Biochemist: The target is a bacterial anti-sigma factor antagonist, and the binder is an antibody Fv.

Target: MKVDVRHVDDVIIVDLEGRLVMGVGDELLREVMNELIAEDWKKILLNLRKVTIIDSSGIGEVVSSWKLGRRFGASVKLLRPAPQVQRTLRLTQLLPLLEVFDEEAEAVASFESD

Starting Fv: VH: QVQLQESGPGLVKPSETLSLTCTVSGGSISNSFYSWGWIRQPPGKGLEWIGSISSSGRTNYNPSLKSRVTISVDTSKNQFSLKMNSMTAADTAVYYCAREDRALDGNRLDLRNPPLDYWGQGTLVTVSS VL: QSALTQPPSVSGAPGQRVAISCTGSSANIGGFQSFHWYQQLPRTAPKLLIYGNDKRPSGVPDRFSGSQSGTSASLVITGLQPEDEADYFCQSYDYSLYAAVFGTGTKVTVL

Structure prediction before any mutation:
């Protein structure tokens, strides 16, 4: 999995590309999220659009990232993945708890009302 | 424009503690896009990174110096500081403070290796009995 | 030991091209394309010259350019000027140490 970090104003955007699965993808996401939260970033957008495969460990890490954010006063939101990955995410009961967006500009703007 | 200035004693006795302060002007030390570093240079030699501190107080230290170094931030004074214990003649150097700019590359954010975009003028610290 | 090795010195006549290598000693040096370069004029503080491998801060002439290959980087000065006589340091990050690392430094002499 490839990860790139960028920002728009004070919103941090984590671009994820490839396989968000046990062993590599989940560990890399965990490391990035731990660093962002430790440095007190409050507005984090996970871009899942280029995630090609996600397993239960990857789903668990997305959820853990959101929980870590809540614990430390950070808001974690998602950009919607490709349809086949989205079907896997819908099988969890976590979609109602997570804010998911289709467009980056809309997601970025949503942090101002939090 | 951001400016950094080191202050502290120029002479330290062996085994004593060095204490330096860097005063930041023209910008806020509380900005999460920056962290604040200390670098030293022995006369006629190369640069050595000592450590850095984020606006939230998170520190990162050179492993070779970590046991002797404490970096702290005082947001109310817009300052950050270096303490280095057990000074020896080998610690004689020019000490620089510098800004680590995490967002210098447009919309990219370099959390691990931000460039040092503004430096203080440096202060010579001599360790001598 | 420094994990980034540079030649101790390079020289060239005015108008010529010089190149400075910066060689990483292990795979833990340099994130994906994260080298910076600093110029230190005599008796002055270092100044950021190149960041993110190949980008110039405002005010740095375009005769300075940088590149990366693997765990190594290169700084190139074209059209060498007398004011380019200085020490040049590369800098990167060691992922195993979680620490910034400076190169050994290169003195550029203008003949």
């Amino acid at each position: 999995m490839k990860v790139d970090v960028r920002h728009v104003d004070d919103v941090i955007i984590v671009d994820l590309e490839g396989r968000l699965v046990m062993g590599v993808g989940d560990e890399l996401l965990r490391e990035v999220m731990n660093e962002l939260i430790a440095e007190d970033w409050k507005k984090i957008l996970l871009n899942l659009r280029k995630v090609t495969i996600i397993d239960s460990s990857g789903i668990g890490e997305v959820v853990s990232s959101w929980k870590l954010g809540r614990r430390f006063g950070a808001s974690v939101k998602l950009l919607r993945p490709a349809p086949q990955v989205q079907r896997t995410l819908r099988l969890t009961q976590l979609l109602p708890l997570l804010e998911v967006f289709d467009e980056e500009a809309e997601a970025v703007a949503s942090f101002e009302s939090d | 424009q951001v400016q950094l200035q080191e202050s502290g004693p120029g002479l330290v006795k062996p085994s004593e503690t060095l204490s330096l302060t860097c005063t930041v002007s023209g910008g806020s030390i509380s900005n999460s896009f920056y962290s604040w570093g200390w670098i030293r240079q022995p006369p006629g030699k190369g640069l050595e990174w000592i450590g850095s501190i984020s606006s939230s107080g998170r520190t990162n230290y050179n492993p070779s110096l970590k046991s002797r170094v404490t970096i702290s931030v005082d947001t109310s004074k817009n300052q950050f500081s270096l303490k280095m214990n057990s000074m020896t003649a080998a610690d004689t150097a020019v000490y620089y403070c510098a800004r680590e700019d995490r967002a210098l590359d447009g919309n990219r954010l370099d959390l691990r290796n931000p460039p040092l975009d503004y430096w203080g003028q440096g202060t010579l610290v001599t360790v001598s009995s | 030991q420094s994990a980034l090795t540079q030649p101790p010195s390079v020289s060239g006549a005015p108008g010529q091209r010089v190149a400075i290598s910066c060689t990483g000693s292990s795979a833990n040096i340099g994130g994906f394309q994260s080298f910076h370069w600093y110029q230190q004029l005599p008796r002055t503080a270092p100044k950021l010259l190149i960041y993110g491998n190949d980008k110039r801060p405002s005010g740095v002439p375009d005769r300075f350019s940088g590149s990366q290959s693997g765990t190594s980087a290169s700084l190139v000065i074209t059209g060498l000027q007398p004011e380019d006589e200085a020490d040049y340091f590369c800098q990167s990050y060691d992922y195993s140490l979680y620490a910034a690392v400076f190169g050994t430094g290169t003195k550029v002499t203008v003949l």

Which part of the target are we looking at?

Structural biologist: The site takes in a strand running through target D4 to H7, a helix face from L28 to E39, and nearby residues including D9, I12, D40 and W41. The starting Fv has no reliable placement on the target. All structures and binding effects here are computed, not measured. I call the antibody's residues heavy or light and number them sequentially along each chain, without an antibody numbering scheme. Each mutant is compared with the parent, meaning the best design so far.

Biochemist: Tell me if heavy S56K compromises binding.

Structural biologist: It doesn't; it is predicted to strengthen it. The Fv now takes up a defined position, with heavy K56, in CDR-H2, lying against target E39 and D40 and forming a salt bridge with D40. Lysine has the reach and positive charge that serine lacks, which probably suits this acidic end of the helix. This mutant becomes the parent.

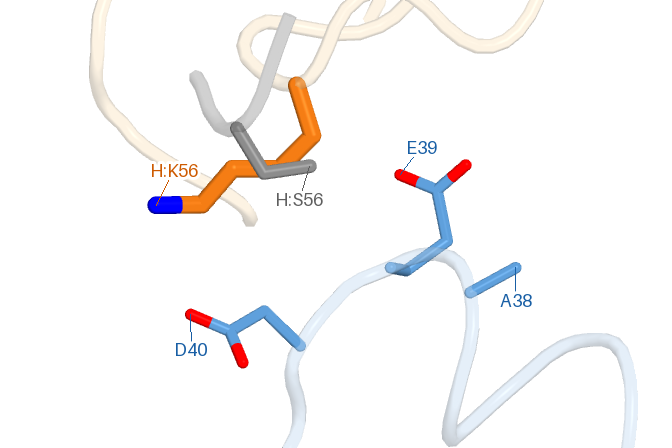
Heavy S56K beside target A38, E39 and D40, with the old side chain gray, the new one orange and target residues blue. Throughout, dashed lines are the polar contacts of just the one model drawn; the description keeps to bonds found in a majority of the models.

Biochemist: Does the heavy F33L mutant bind more tightly or more loosely than the parent?

Structural biologist: More loosely, by prediction. Heavy F33, in CDR-H1, rests against target H7 and W41, and with leucine the Fv can no longer be placed with confidence. Leucine is still hydrophobic, but it may be a poor substitute for a flat ring next to two aromatic side chains. Phenylalanine stays.

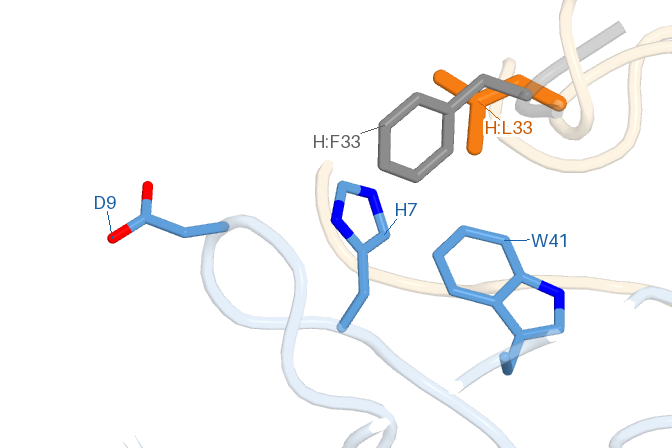
Heavy F33L with target H7, D9 and W41.

Biochemist: Should heavy A103T be considered a gain-of-binding mutant?

Structural biologist: No, its computed effect is about neutral. Alanine at this CDR-H3 position only grazes target H7, and so does threonine. The added hydroxyl and methyl groups seem to find nothing useful to do, and the parent is unchanged.

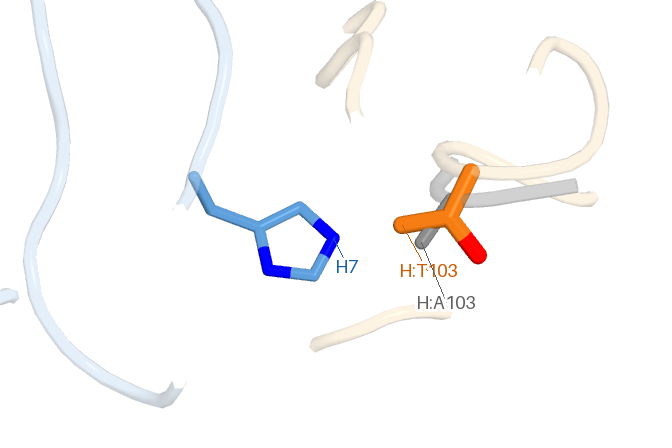
Heavy A103T with target H7.

Biochemist: Suppose I introduce heavy R112E. What happens to binding?

Structural biologist: Predicted binding decreases. Heavy R112, in CDR-H3, forms salt bridges with E31 and E35 on the target helix, whereas the mutant has no dependable binding position. Glutamate would put a negative charge beside two others, probably turning attraction into repulsion. The edit is dropped.

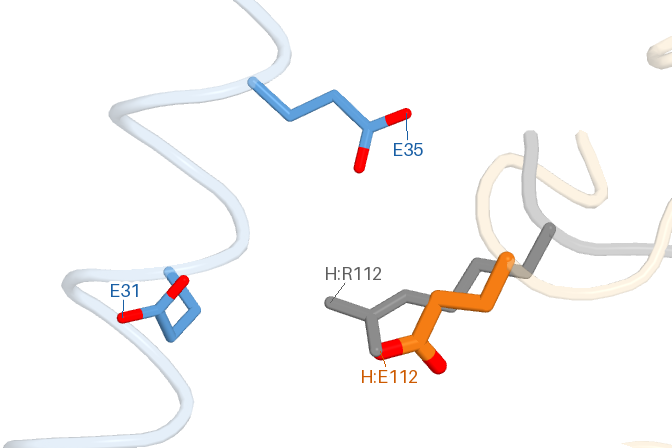
Heavy R112E with target E31 and E35.

Biochemist: Tell me if heavy L109P compromises binding.

Structural biologist: Yes, modelled binding is severely compromised. Heavy L109, also in CDR-H3, makes a backbone-to-backbone hydrogen bond with target V5 and nestles against V5, R6 and W41. With proline, no convincing complex emerges. Proline has no amide hydrogen and restricts the backbone, so it could disrupt both the pairing with the strand and the side-chain fit. Leucine stays.

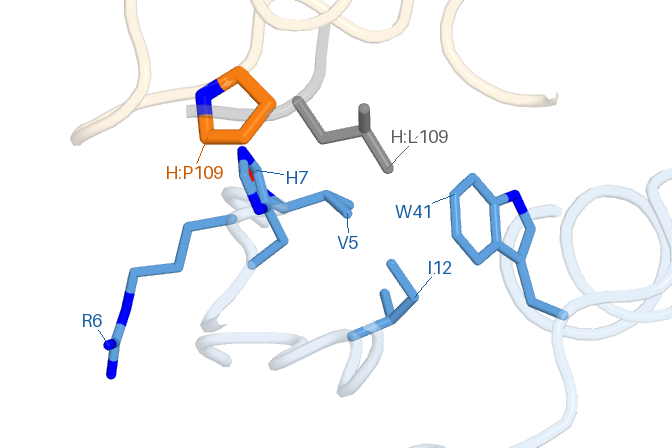
Heavy L109P laid onto the parent's pose, with target V5, R6, H7, I12 and W41.

Biochemist: Does heavy S32R + light Y98K bind more tightly or more loosely than the parent?

Structural biologist: More tightly, the prediction says. Heavy S32, in CDR-H1, touches target W41; arginine keeps that contact and adds a hydrogen bond to the backbone of target D40. At light 98, in CDR-L3, neither tyrosine nor lysine holds a consistent contact in this comparison. Heavy L111 also loses its contact with target E35.

The new hydrogen bond may help, as may extra positive charge near an acidic surface, but the edits arrive together and neither can take the credit alone. Both are carried forward.

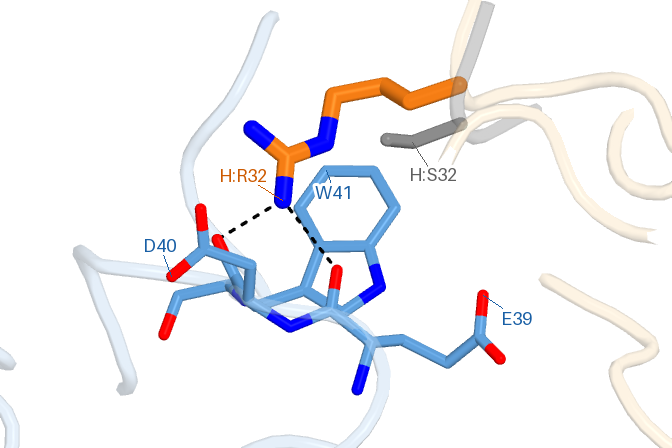
Heavy S32R with target E39, D40 and W41.

Biochemist: Does heavy S54V count as a gain-of-binding edit?

Structural biologist: Yes, it is predicted to gain binding. Serine at this CDR-H2 position hydrogen-bonds to target E39, while valine sits against that residue instead. Elsewhere, light Y95 comes into contact with target L28. A surface hydrogen bond competes with water, so a snug nonpolar contact may be worth more here, though the light-chain contact could also contribute. Valine joins the parent.

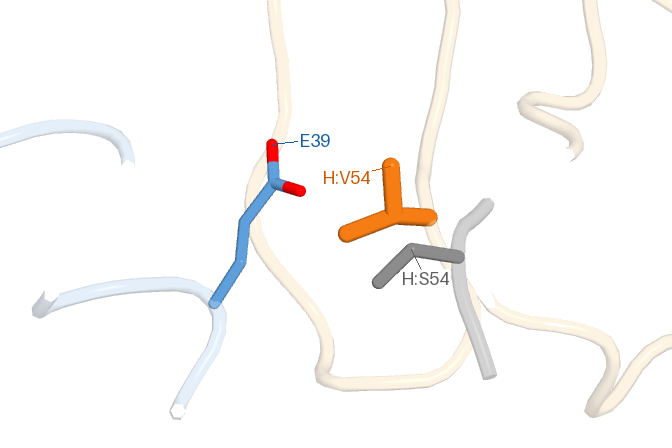
Heavy S54V with target E39.

Biochemist: What happens to binding if I introduce heavy R112Q?

Structural biologist: It is expected to decrease. Arginine's salt bridges with target E31 and E35 disappear, and glutamine finds no lasting partner. Heavy K56 also slips away from target E39. Since a neutral replacement and an acidic one both do worse, the positive charge itself probably matters. Arginine is retained.

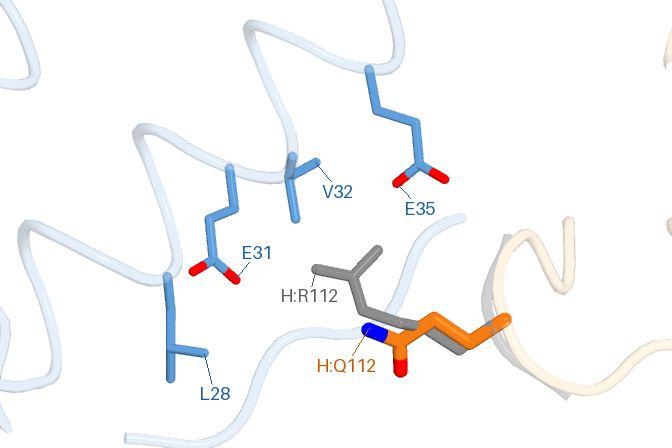
Heavy R112Q with target L28, E31, V32 and E35.

Biochemist: Tell me whether heavy L109R compromises binding.

Structural biologist: Yes, the predicted loss is large. In this parent, leucine pairs its backbone with target V5 and leans on V5 and W41; with arginine, the Fv's placement becomes uncertain. Unlike proline, arginine can still donate a backbone hydrogen bond, so that ability alone seems insufficient. Both mutants point to a need for a nonpolar side chain that fits this patch on an ordinary backbone. Leucine remains.

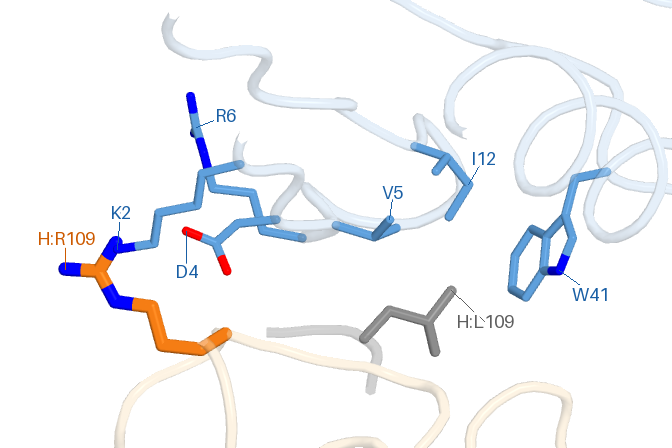
Heavy L109R laid onto the parent's pose, with target K2, D4, V5, R6, I12 and W41.

Biochemist: Is binding tighter or looser with heavy F33Q?

Structural biologist: Far looser, as computed. Phenylalanine lies against both target H7 and W41, whereas glutamine merely brushes H7. With leucine also falling short, the likely explanation is that this spot favors a broad aromatic face. The edit is not kept.

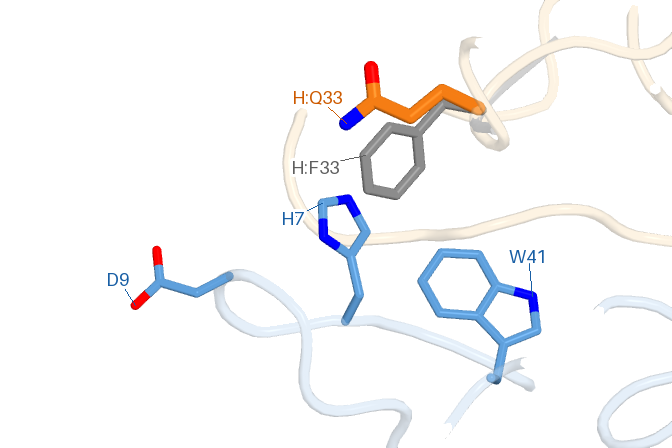
Heavy F33Q with target H7, D9 and W41.

Biochemist: Should heavy A103N be considered a gain-of-binding mutant?

Structural biologist: Yes, it gains binding in the prediction. Alanine's glancing contact with target H7 becomes a hydrogen bond from asparagine, although light Y95 loses its contact with target L28. Threonine makes no such bond, so the reach and geometry of the amide probably matter more than polarity alone. This mutant is the new parent.

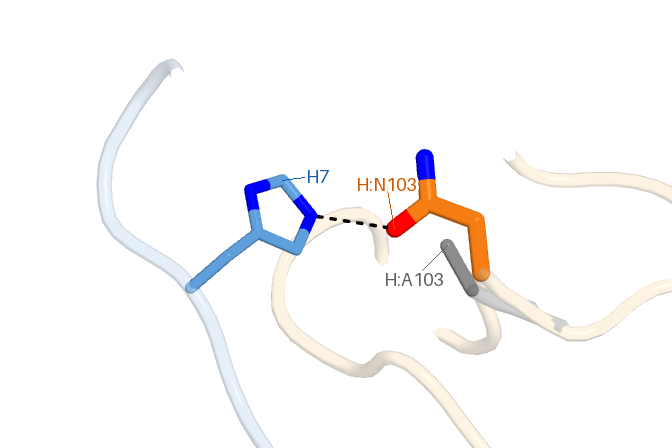
Heavy A103N with target H7.

Biochemist: Say I introduce heavy F33Y. What happens to binding?

Structural biologist: Modelled binding stays about where it is. Tyrosine preserves the contacts with target H7 and W41, consistent with a preference for a ring. It adds a hydrogen bond to the backbone of target D9, and light F32 now meets target K2. The contacts don't explain why these additions bring no clear benefit. The parent keeps phenylalanine.

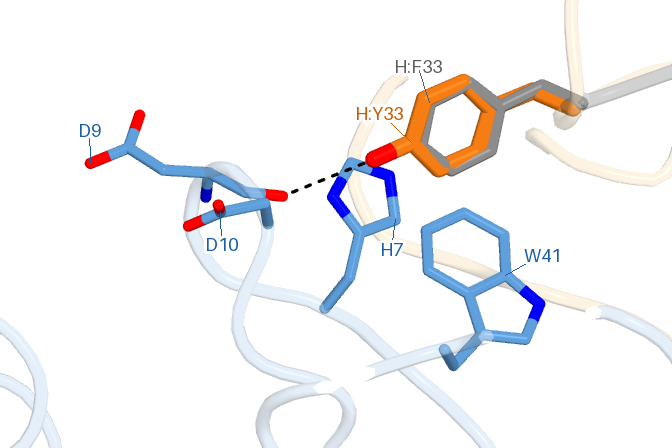
Heavy F33Y with target H7, D9, D10 and W41.

Biochemist: Tell me if heavy R102L compromises binding.

Structural biologist: Yes, predicted binding falls sharply. Heavy R102, in CDR-H3, forms a salt bridge with target E39, while leucine has no stable hold on the target. The bridge from heavy R112 to target E35 goes too. Heavy L109 picks up a contact with target H7, and heavy L111 one with target E35, but these apparently cannot replace two charge pairs. Arginine stays.

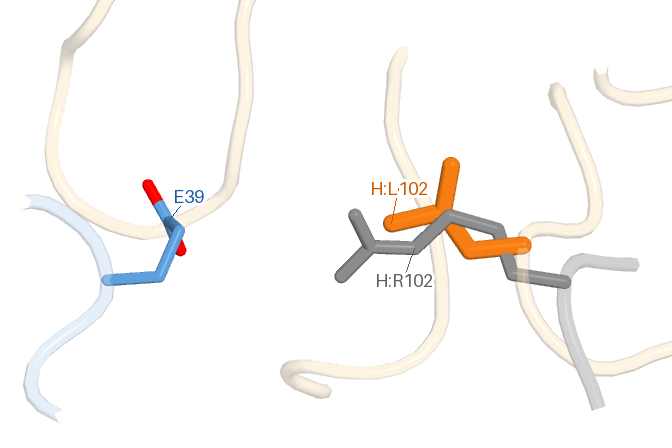
Heavy R102L with target E39.

Biochemist: Does light L97E bind more tightly or more loosely than the parent?

Structural biologist: Neither; it is predicted to bind about as well. This CDR-L3 position makes no persistent contact with the target as leucine or as glutamate, which may be why it tolerates a negative charge. The edit is not carried forward.

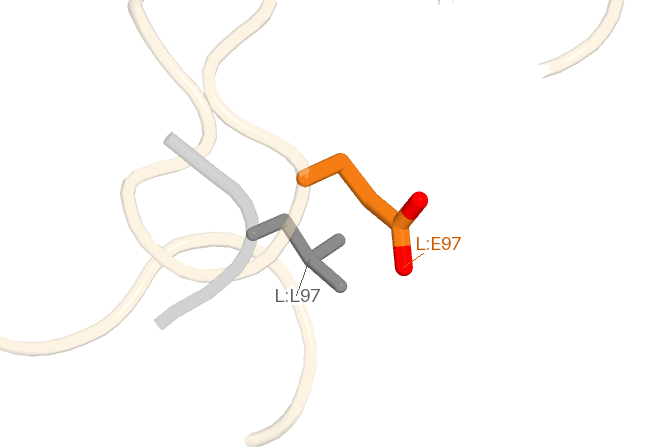
Light L97E, with no target residue close enough to be drawn.

Biochemist: Which design is best overall?

Structural biologist: The one carrying heavy S32R + heavy S54V + heavy S56K + heavy A103N + light Y98K. It is predicted to bind far better than the starting Fv, with a confidently modelled interface.

Final Fv: VH: QVQLQESGPGLVKPSETLSLTCTVSGGSISNRFYSWGWIRQPPGKGLEWIGSIVSKGRTNYNPSLKSRVTISVDTSKNQFSLKMNSMTAADTAVYYCAREDRNLDGNRLDLRNPPLDYWGQGTLVTVSS VL: QSALTQPPSVSGAPGQRVAISCTGSSANIGGFQSFHWYQQLPRTAPKLLIYGNDKRPSGVPDRFSGSQSGTSASLVITGLQPEDEADYFCQSYDYSLKAAVFGTGTKVTVL

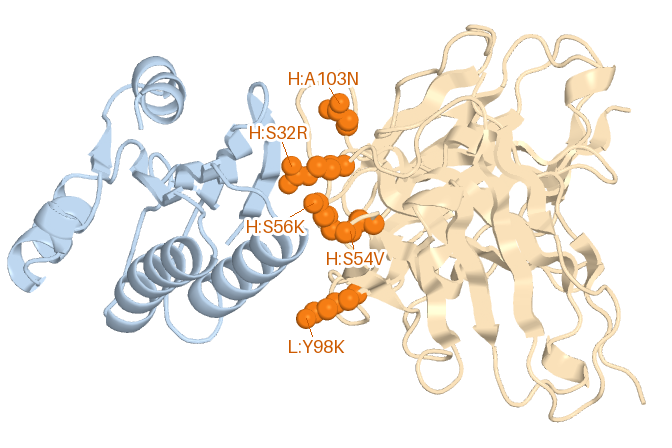
The whole final complex, with the target pale blue, the binder pale orange and side chains that differ from the start as orange spheres.

Biochemist: So what does this target want from a binder?

Structural biologist: Along the acidic helix and the loop after it, the predictions favor long, positively charged side chains. In the final model, heavy R102 pairs with target E39, heavy R112 with target E35, and heavy K56 with target D40, and single edits support all three choices. Heavy R32 bonds to the backbone of target E39 and D40, and light K98 now forms a salt bridge with target E31, though their separate contributions are unknown. Heavy R58 and R108 also pair with target E39 and D4, respectively, but no mutant tests them. At heavy 54, valine is favored over serine beside target E39.

Around the strand and target W41, the predictions favor shape and well-placed hydrogen bonds. That means leucine at heavy 109 against target V5 and W41, phenylalanine or tyrosine at heavy 33 against target H7 and W41, and asparagine at heavy 103 to bond with target H7. The CDR-H3 backbone takes part too, with heavy L109 bonding to target V5, and heavy G106 and N107 to target H7.

They argue against removing the positive charge at heavy 102 or 112, losing the ring at heavy 33, or putting proline or arginine at heavy 109. Extra contacts alone do not guarantee better predicted binding, especially when they come at the cost of salt bridges to the helix.